Researcher: The target is transcription elongation factor GreA, with this sequence: MEEKNKIYLTQETIKKYEEEKWHLINVERPAVILEIKEARQQGDLSENAEYDAAREKQGQIEDRITELENILSNAISIQESHSDKIGLGSVVRILNQSTGKERTFKIVGSFDTDPTQNKISYESPLAKSIIGFSKGDVVEIDAPDKYTTKILSVNDK

The starting binder is: RRRRRRRRRLRRLSFEIRSALYKAFMKELDASGDDGNREEAYKEMESIFKEFNELVEEILEKIR

Here is the predicted structure of the unmutated complex.
């Protein structure tokens, strides 16, 4: 099954990537282009190390710009989901019925995961199992050790 | 003989100017609070920087 090449990001992360891309384009790339031109003009001598370093830096800059353009052109902003059903961007509180423990987490795109802030990927087994369900639903989590959860709240409701 | 030192100094200055302009632009963009026009603002900045870069190259050619 082929997956779409979509990348789910918060608005904060999209803004950070846009800023990085434009800094590379307006500041870093012009500077390294001048470095290369100057090294070539001096460069019938063994100052190859300066030229080689500038060319390597140029390659890194161009590769990063291309990567950021791909990320941004495929980016879909995570926004608050509809409050009734679990979706991308939802804040969900669940009760693990096997352990009795509660968890609160936000479902985010793969680039925005952060275990320290309880942000889990929408591709994780837990998220995949509960997307589309609502408060009060009991859902079996499709994980190696199957367990059931009860959805306690969606977006604090 | 002194051309190489002047050219290196100009390149360093142009980098510092680009960095300062970028920082000023980003500060002004954040202060405006108009997130809906960020892409247009970035394209306008790119156009201004293109003109600046052409000027720097023109100067470098004159002192070759």
């Amino acid at each position: 099954m082929e997956e779409k090449n979509k990348i789910y990001l918060t608005q904060e992360t999209i803004k950070k990537y846009e800023e990085e891309k434009w800094h590379l384009i307006n500041v870093e790339r012009p500077a390294v282009i001048l470095e290369i031109k100057e090294a070539r003009q001096q460069g019938d001598l063994s100052e190859n190390a300066e030229y080689d370093a500038a060319r390597e830096k140029q390659g890194q800059i161009e590769d990063r710009i291309t990567e950021l353009e791909n990320i941004l052109s495929n980016a879909i902003s995570i926004q608050e989901s509809h409050s009734d059903k679990i979706g991308l961007g939802s804040v969900v509180r669940i009760l693990n019925q096997s352990t009795g423990k509660e968890r609160t987490f936000k479902i985010v795109g793969s680039f925005d995961t952060d275990p320290t802030q309880n942000k889990i990927s929408y591709e994780s087994p837990l998220a995949k199992s509960i997307i589309g369900f609502s408060k009060g639903d009991v859902v079996e989590i499709d994980a190696p050790d199957k367990y059931t959860t009860k959805i306690l709240s969606v977006n604090d409701k | 003989r002194r051309r190489r030192r002047r050219r290196r100094r100009l390149r360093r200055l142009s980098f510092e100017i680009r960095s300062a302009l970028y920082k000023a632009f980003m500060k002004e963009l954040d202060a405006s609070g108009d997130d809906g026009n960020r892409e247009e603002a970035y394209k306008e900045m790119e156009s201004i920087f293109k003109e600046f870069n052409e000027l720097v190259e023109e100067i470098l050619e004159k002192i070759r």

Modeller: All structures and changes in binding discussed here are computed predictions, not laboratory measurements.

Researcher: Binder R18, on helix 1, rests against target V27 and P30. What does R18M do?

Modeller: It ranks far worse than the starting design, which is our reference until something beats it. The binder can no longer be placed reliably on the target. Methionine keeps a flexible nonpolar chain, so arginine's extra reach or charged tip may matter here.

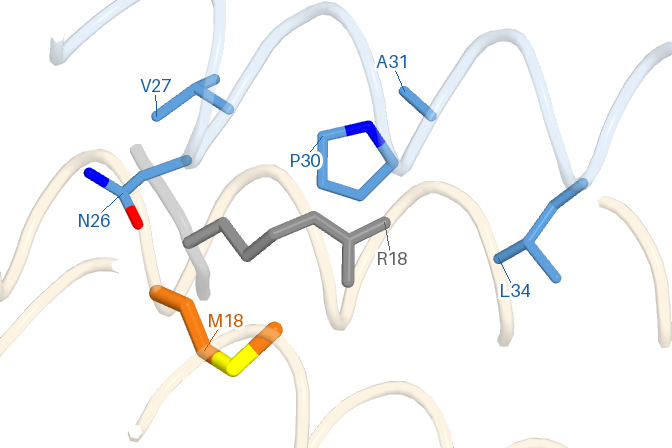
R18M overlaid on the reference pose near target V27 and P30, with the old side chain gray, the new one orange and target residues blue. In every panel, a dashed line is a polar contact in that particular model; the text follows the consensus of the predictions, so the two can differ.

Researcher: On helix 2, binder N53 lies against target P30. What about N53K?

Modeller: This variant comes out far behind in the prediction, with no dependable binding arrangement. A longer, charged side chain may fit poorly beside the proline, but there are no contacts to confirm that.

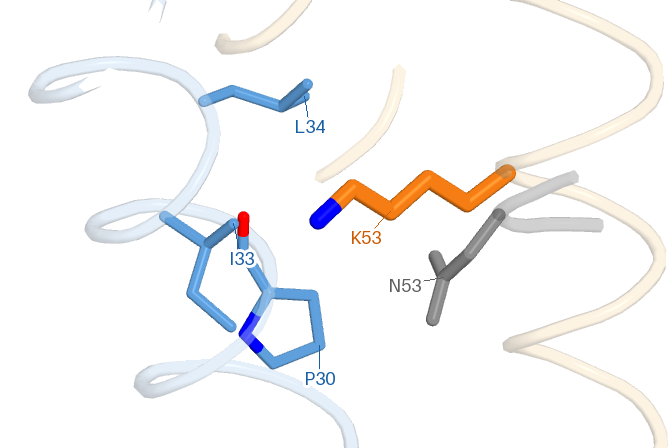
N53K overlaid on the reference pose, with target P30, I33 and L34.

Researcher: Binder E46 touches target W22, F49 touches target N26, and E57 forms a salt bridge with target K37. How does E46P/F49Y/E57K fare?

Modeller: It is expected to reduce affinity sharply, and its position on the target is uncertain. Proline could disrupt helix 2, and lysine could repel target K37, but I cannot separate the substitutions' effects.

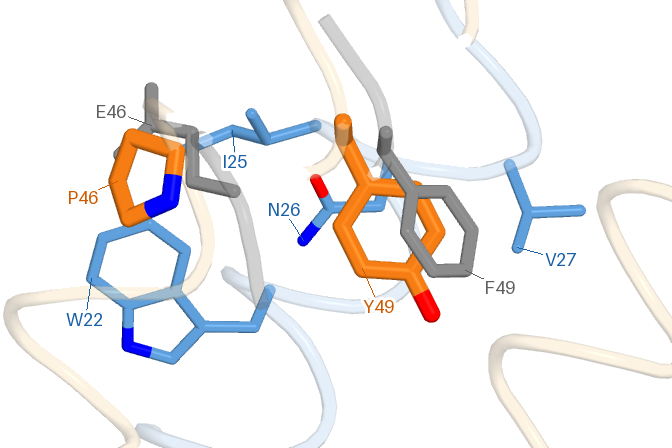
E46P and F49Y overlaid on the reference pose, with target W22, I25, N26 and V27.

Researcher: R18I/R38K/E57Y revisits binder R18 and E57. It also changes R38, which pairs with target E19 and lies against the like-charged target K15. What happens?

Modeller: It ranks far worse, and no trustworthy complex emerges. Isoleucine shortens the side chain facing target V27 and P30, while tyrosine removes the charge that pairs with target K37. Either could contribute, as could R38K.

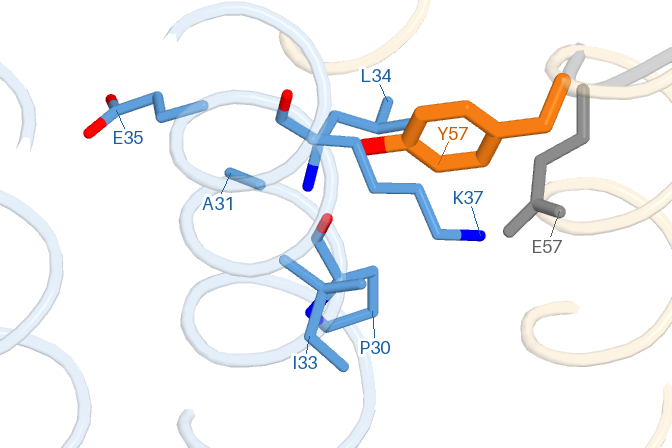
E57Y overlaid on the reference pose, near target I33, L34 and K37.

Researcher: Binder R11 lies along target L34 and E38, forming a salt bridge with the latter. And R11F?

Modeller: The prediction puts it far behind and leaves the binding geometry unresolved. A rigid, hydrophobic ring is plausibly a poor match for this acidic stretch of the target.

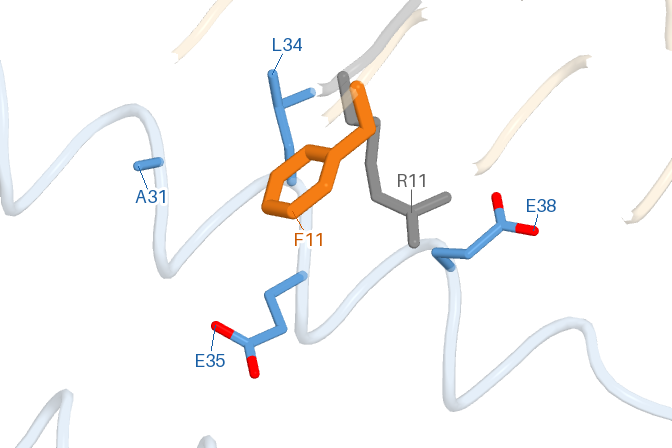
R11F with target A31, L34, E35 and E38.

Researcher: Binder R7 makes a salt bridge with target E38 and a hydrogen bond with target Q41. What if it changes along with the residues facing target W22 and P30, in R7Y/E46Q/N53V?

Modeller: That ranks far worse too, so the starting design remains the reference. The binder finds no convincing placement. Removing the charge opposite target E38 might hurt, although no substitution can be singled out.

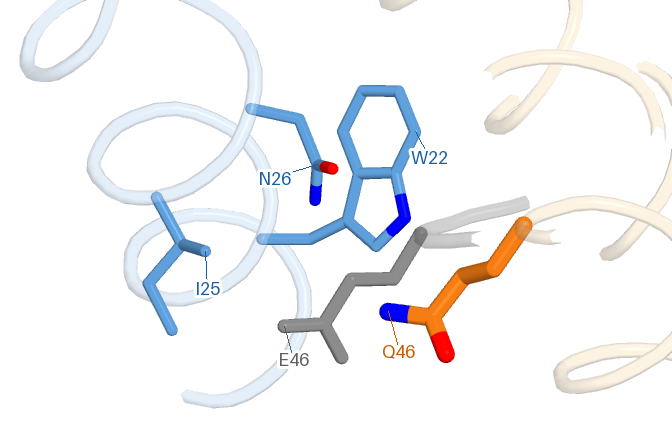
E46Q with target W22, I25 and N26.

Researcher: What about E46S alone, replacing the binder glutamate that leans on target W22?

Modeller: It comes out ahead in the prediction and becomes the reference. S46 hydrogen-bonds to target N26. Elsewhere, binder F15 reaches target E28, and binder Y22 gains a hydrogen bond to the backbone of target H23. A small, neutral hydroxyl group probably fits beside the tryptophan more easily than a long, charged side chain.

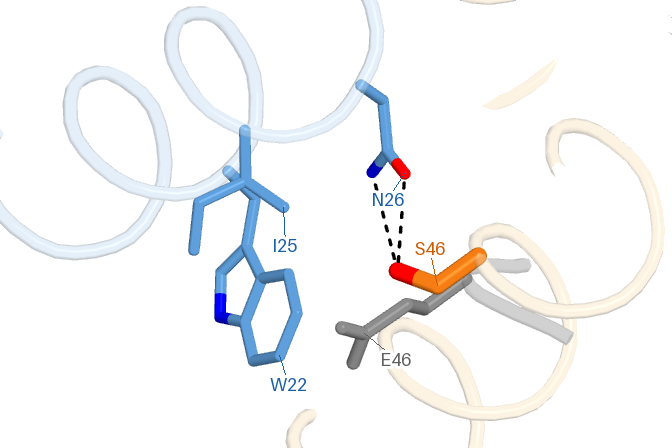
E46S with target W22, I25 and N26.

Researcher: Binder S19, on helix 1, only grazes target V27. How does S19E compare?

Modeller: It is expected to enhance affinity, and it joins E46S in the reference. The glutamate hydrogen-bonds to target H23, which suggests that its length brings a polar partner within reach. Farther away, binder R4 gains contact with target Q42, while binder R64 loses its packing against target Q41.

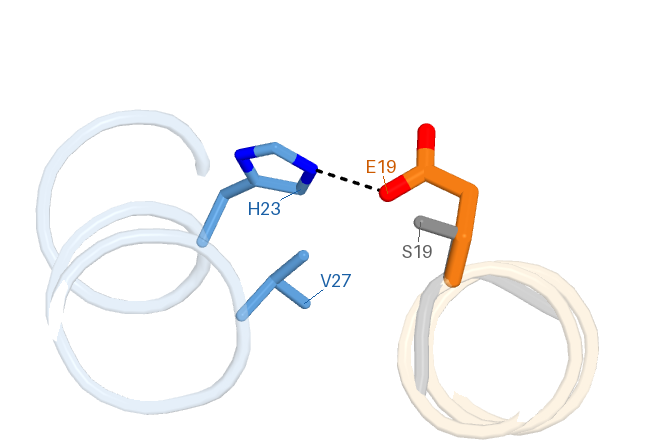
S19E with target H23 and V27.

Researcher: In this reference, binder R11 touches target L34 and E38 and forms salt bridges with target E35 and E38. What does R11I give?

Modeller: A variant that ranks worse. Isoleucine keeps the packing but cannot form the salt bridges. Among other shifts, binder R18 loses target P30 and binder D30 loses its pairing with target K15. As with phenylalanine, a hydrophobic side chain seems ill suited to the nearby glutamates.

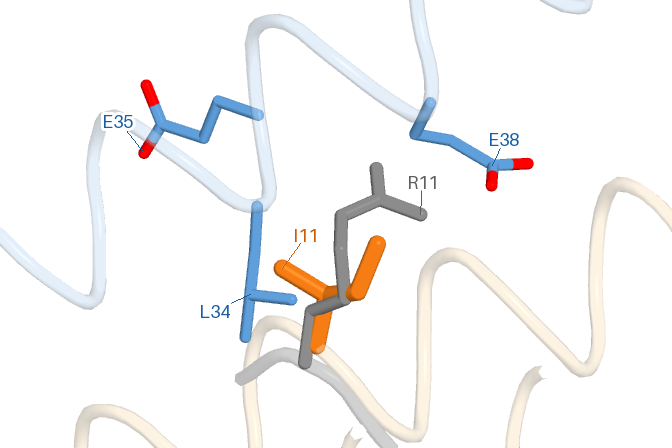
R11I with target L34, E35 and E38.

Researcher: Binder S46 hydrogen-bonds to target N26. Does S46T, which adds a methyl group, make a difference?

Modeller: Yes, it comes out behind in the prediction, so serine stays. Threonine bonds to target W22 instead, and binder F49 shifts from target N26 to W22 and V27. Binder R18 and Y22 lose their contacts with target P30 and V27, respectively. The branched side chain may disturb how the helices sit on the target.

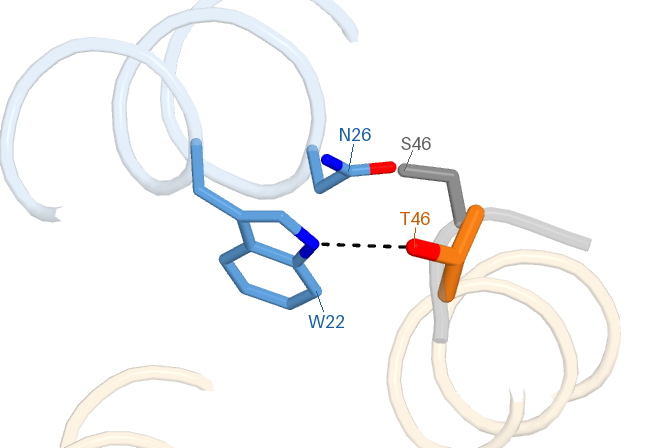
S46T with target W22 and N26.

Researcher: Binder M26 touches target E19, and binder D30 sits near that same acid while pairing with target K15. How does R11I/M26F/D30R do, changing these along with the arginine facing target E35 and E38?

Modeller: It is expected to reduce affinity. Binder F26 touches target E19 and W22, and R30 forms a salt bridge with target E19, but I11 again lacks the arginine's salt bridges. Since R11I ranks worse alone, it may account for the result, leaving the value of the other substitutions open.

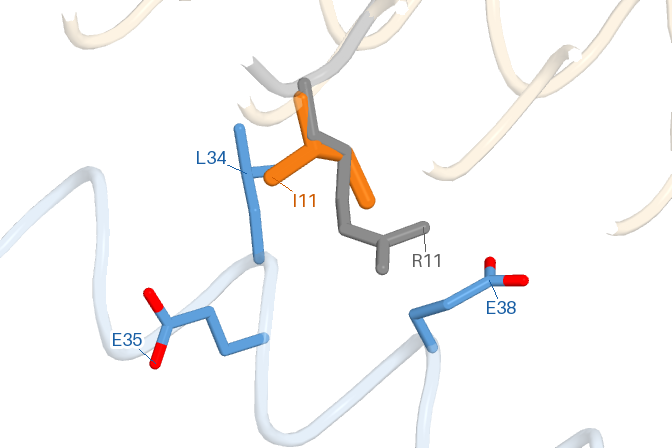
R11I in the combined variant, with target L34, E35 and E38.

Researcher: Binder F15 covers target V27 and A31, D30 pairs with target K15, and F49 meets target N26. What about F15H/D30R/F49M?

Modeller: This ranks better, and all three substitutions enter the reference. H15 retains only the contact with target A31, while M49 spans target W22 and N26. R30 pairs with target E19, turning a likely repulsion into an attraction. Binder F25 also reaches target W22, although S46 loses its bond to target N26. Better charge matching and fuller packing around the tryptophan are plausible reasons, but the credit belongs to the set.

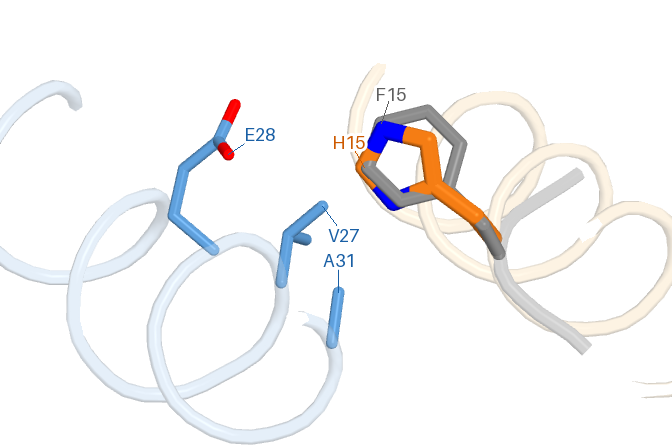
F15H with target V27, E28 and A31.

Researcher: Binder R18 still rests on target V27 and P30. What is the effect of R18L?

Modeller: It falls behind in the prediction. Leucine just brushes target V27 and misses P30, and binder R38 loses contacts with target K15 and E18. New hydrogen bonds elsewhere apparently do not compensate. As with methionine, the replacement may lack arginine's reach or polar end.

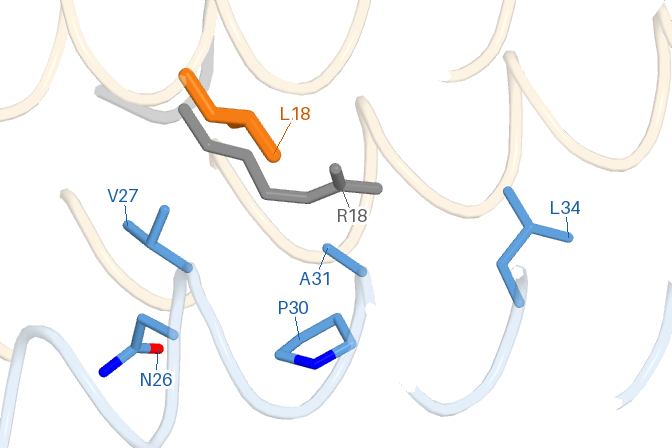
R18L near target N26, V27 and P30.

Researcher: Binder M45, in helix 2, now sits against target W22. How does M45P fare?

Modeller: A large reduction in affinity is expected. Proline makes only glancing contact with target N26, and binder positions 45, 46 and 49 all lose interactions with target W22. Proline lacks the backbone NH needed for helical hydrogen bonding, so it probably distorts this segment as well as removing methionine's packing.

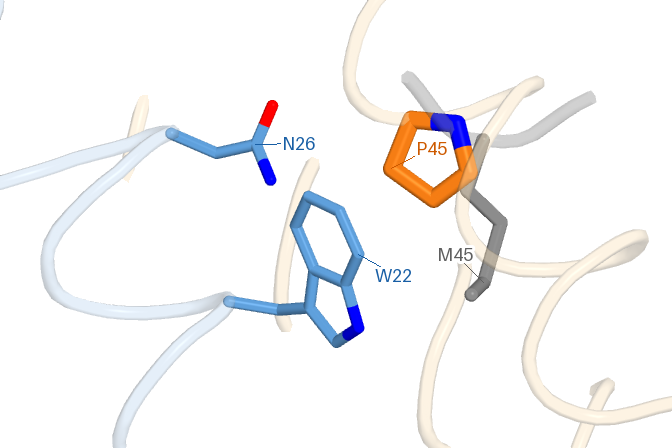
M45P with target W22 and N26.

Researcher: Binder R11 currently touches target L34 and E38, with a salt bridge to E38. What does R11Q do?

Modeller: It ranks about level, and the reference keeps arginine. Glutamine touches only target L34, so the salt bridge appears dispensable in this design. Polarity may matter more than charge here, although the phenylalanine and isoleucine variants come from earlier references.

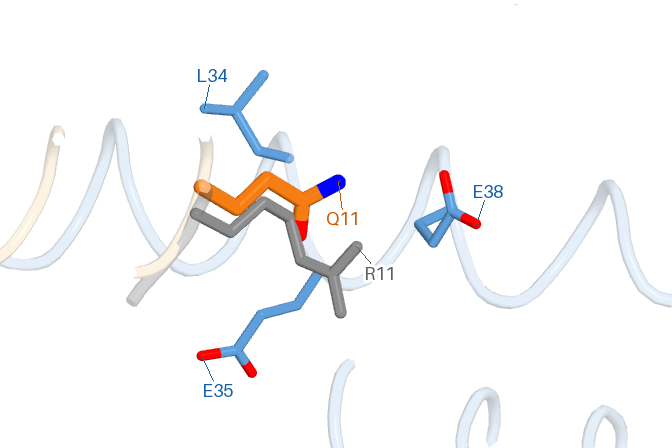
R11Q with target L34, E35 and E38.

Researcher: Binder R4 touches and hydrogen-bonds to target Q42. What about R4M/R11K/R18K, which also changes the arginines facing target E38 and P30?

Modeller: That variant ranks worse. M4 scarcely reaches target Q42, K11 preserves the packing and salt bridge, and K18 keeps target V27 but loses P30. The contacts point toward binder positions 4 and 18, though neither effect is isolated.

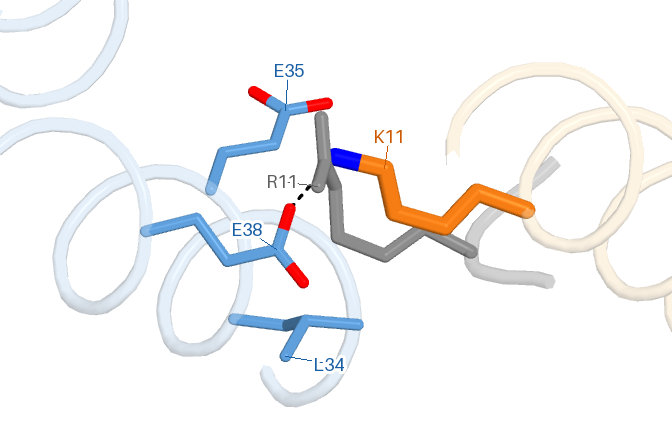
R11K with target L34, E35 and E38.

Researcher: Which design is best overall?

Modeller: The one carrying F15H/S19E/D30R/E46S/F49M. It ranks far better than the start, and its interface is predicted with confidence. Its sequence is: RRRRRRRRRLRRLSHEIREALYKAFMKELRASGDDGNREEAYKEMSSIMKEFNELVEEILEKIR

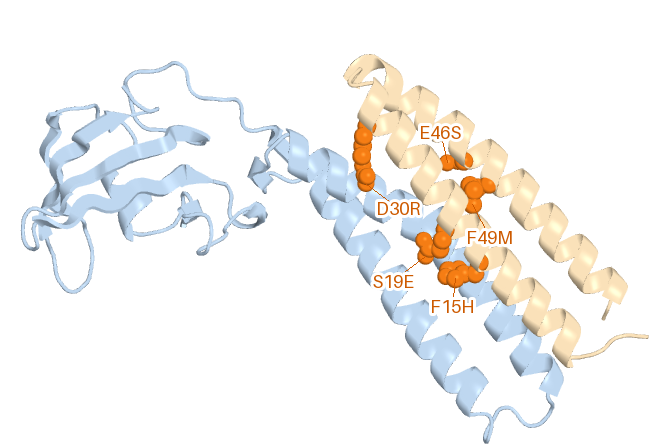
The whole final complex, with the target pale blue, the binder pale orange and side chains that differ from the start as orange spheres.

Researcher: What does this target want from a binder?

Modeller: The predictions favor aromatic and flexible nonpolar side chains around target W22, supplied by binder Y22, F25, M26, Y42, M45 and M49. Beside them, position 46 does best with a small serine, which hydrogen-bonds to that tryptophan in the final design.

Along binder helix 1, they favor arginine at 18 to span target V27 and P30, glutamate at 19 to reach target H23, and a long polar residue, arginine or glutamine, at 11. Binder H15, R30 and M49 are supported as a group. Opposite charges meet around this core: binder R7 with target E38, R30 with target E19, D35 with target K15, R38 with target E18, and E57 with target K37.

In the binder, the predictions argue against hydrophobic residues at 11, shorter replacements at 18, threonine at 46, lysine at 53, and proline where helix 2 meets target W22.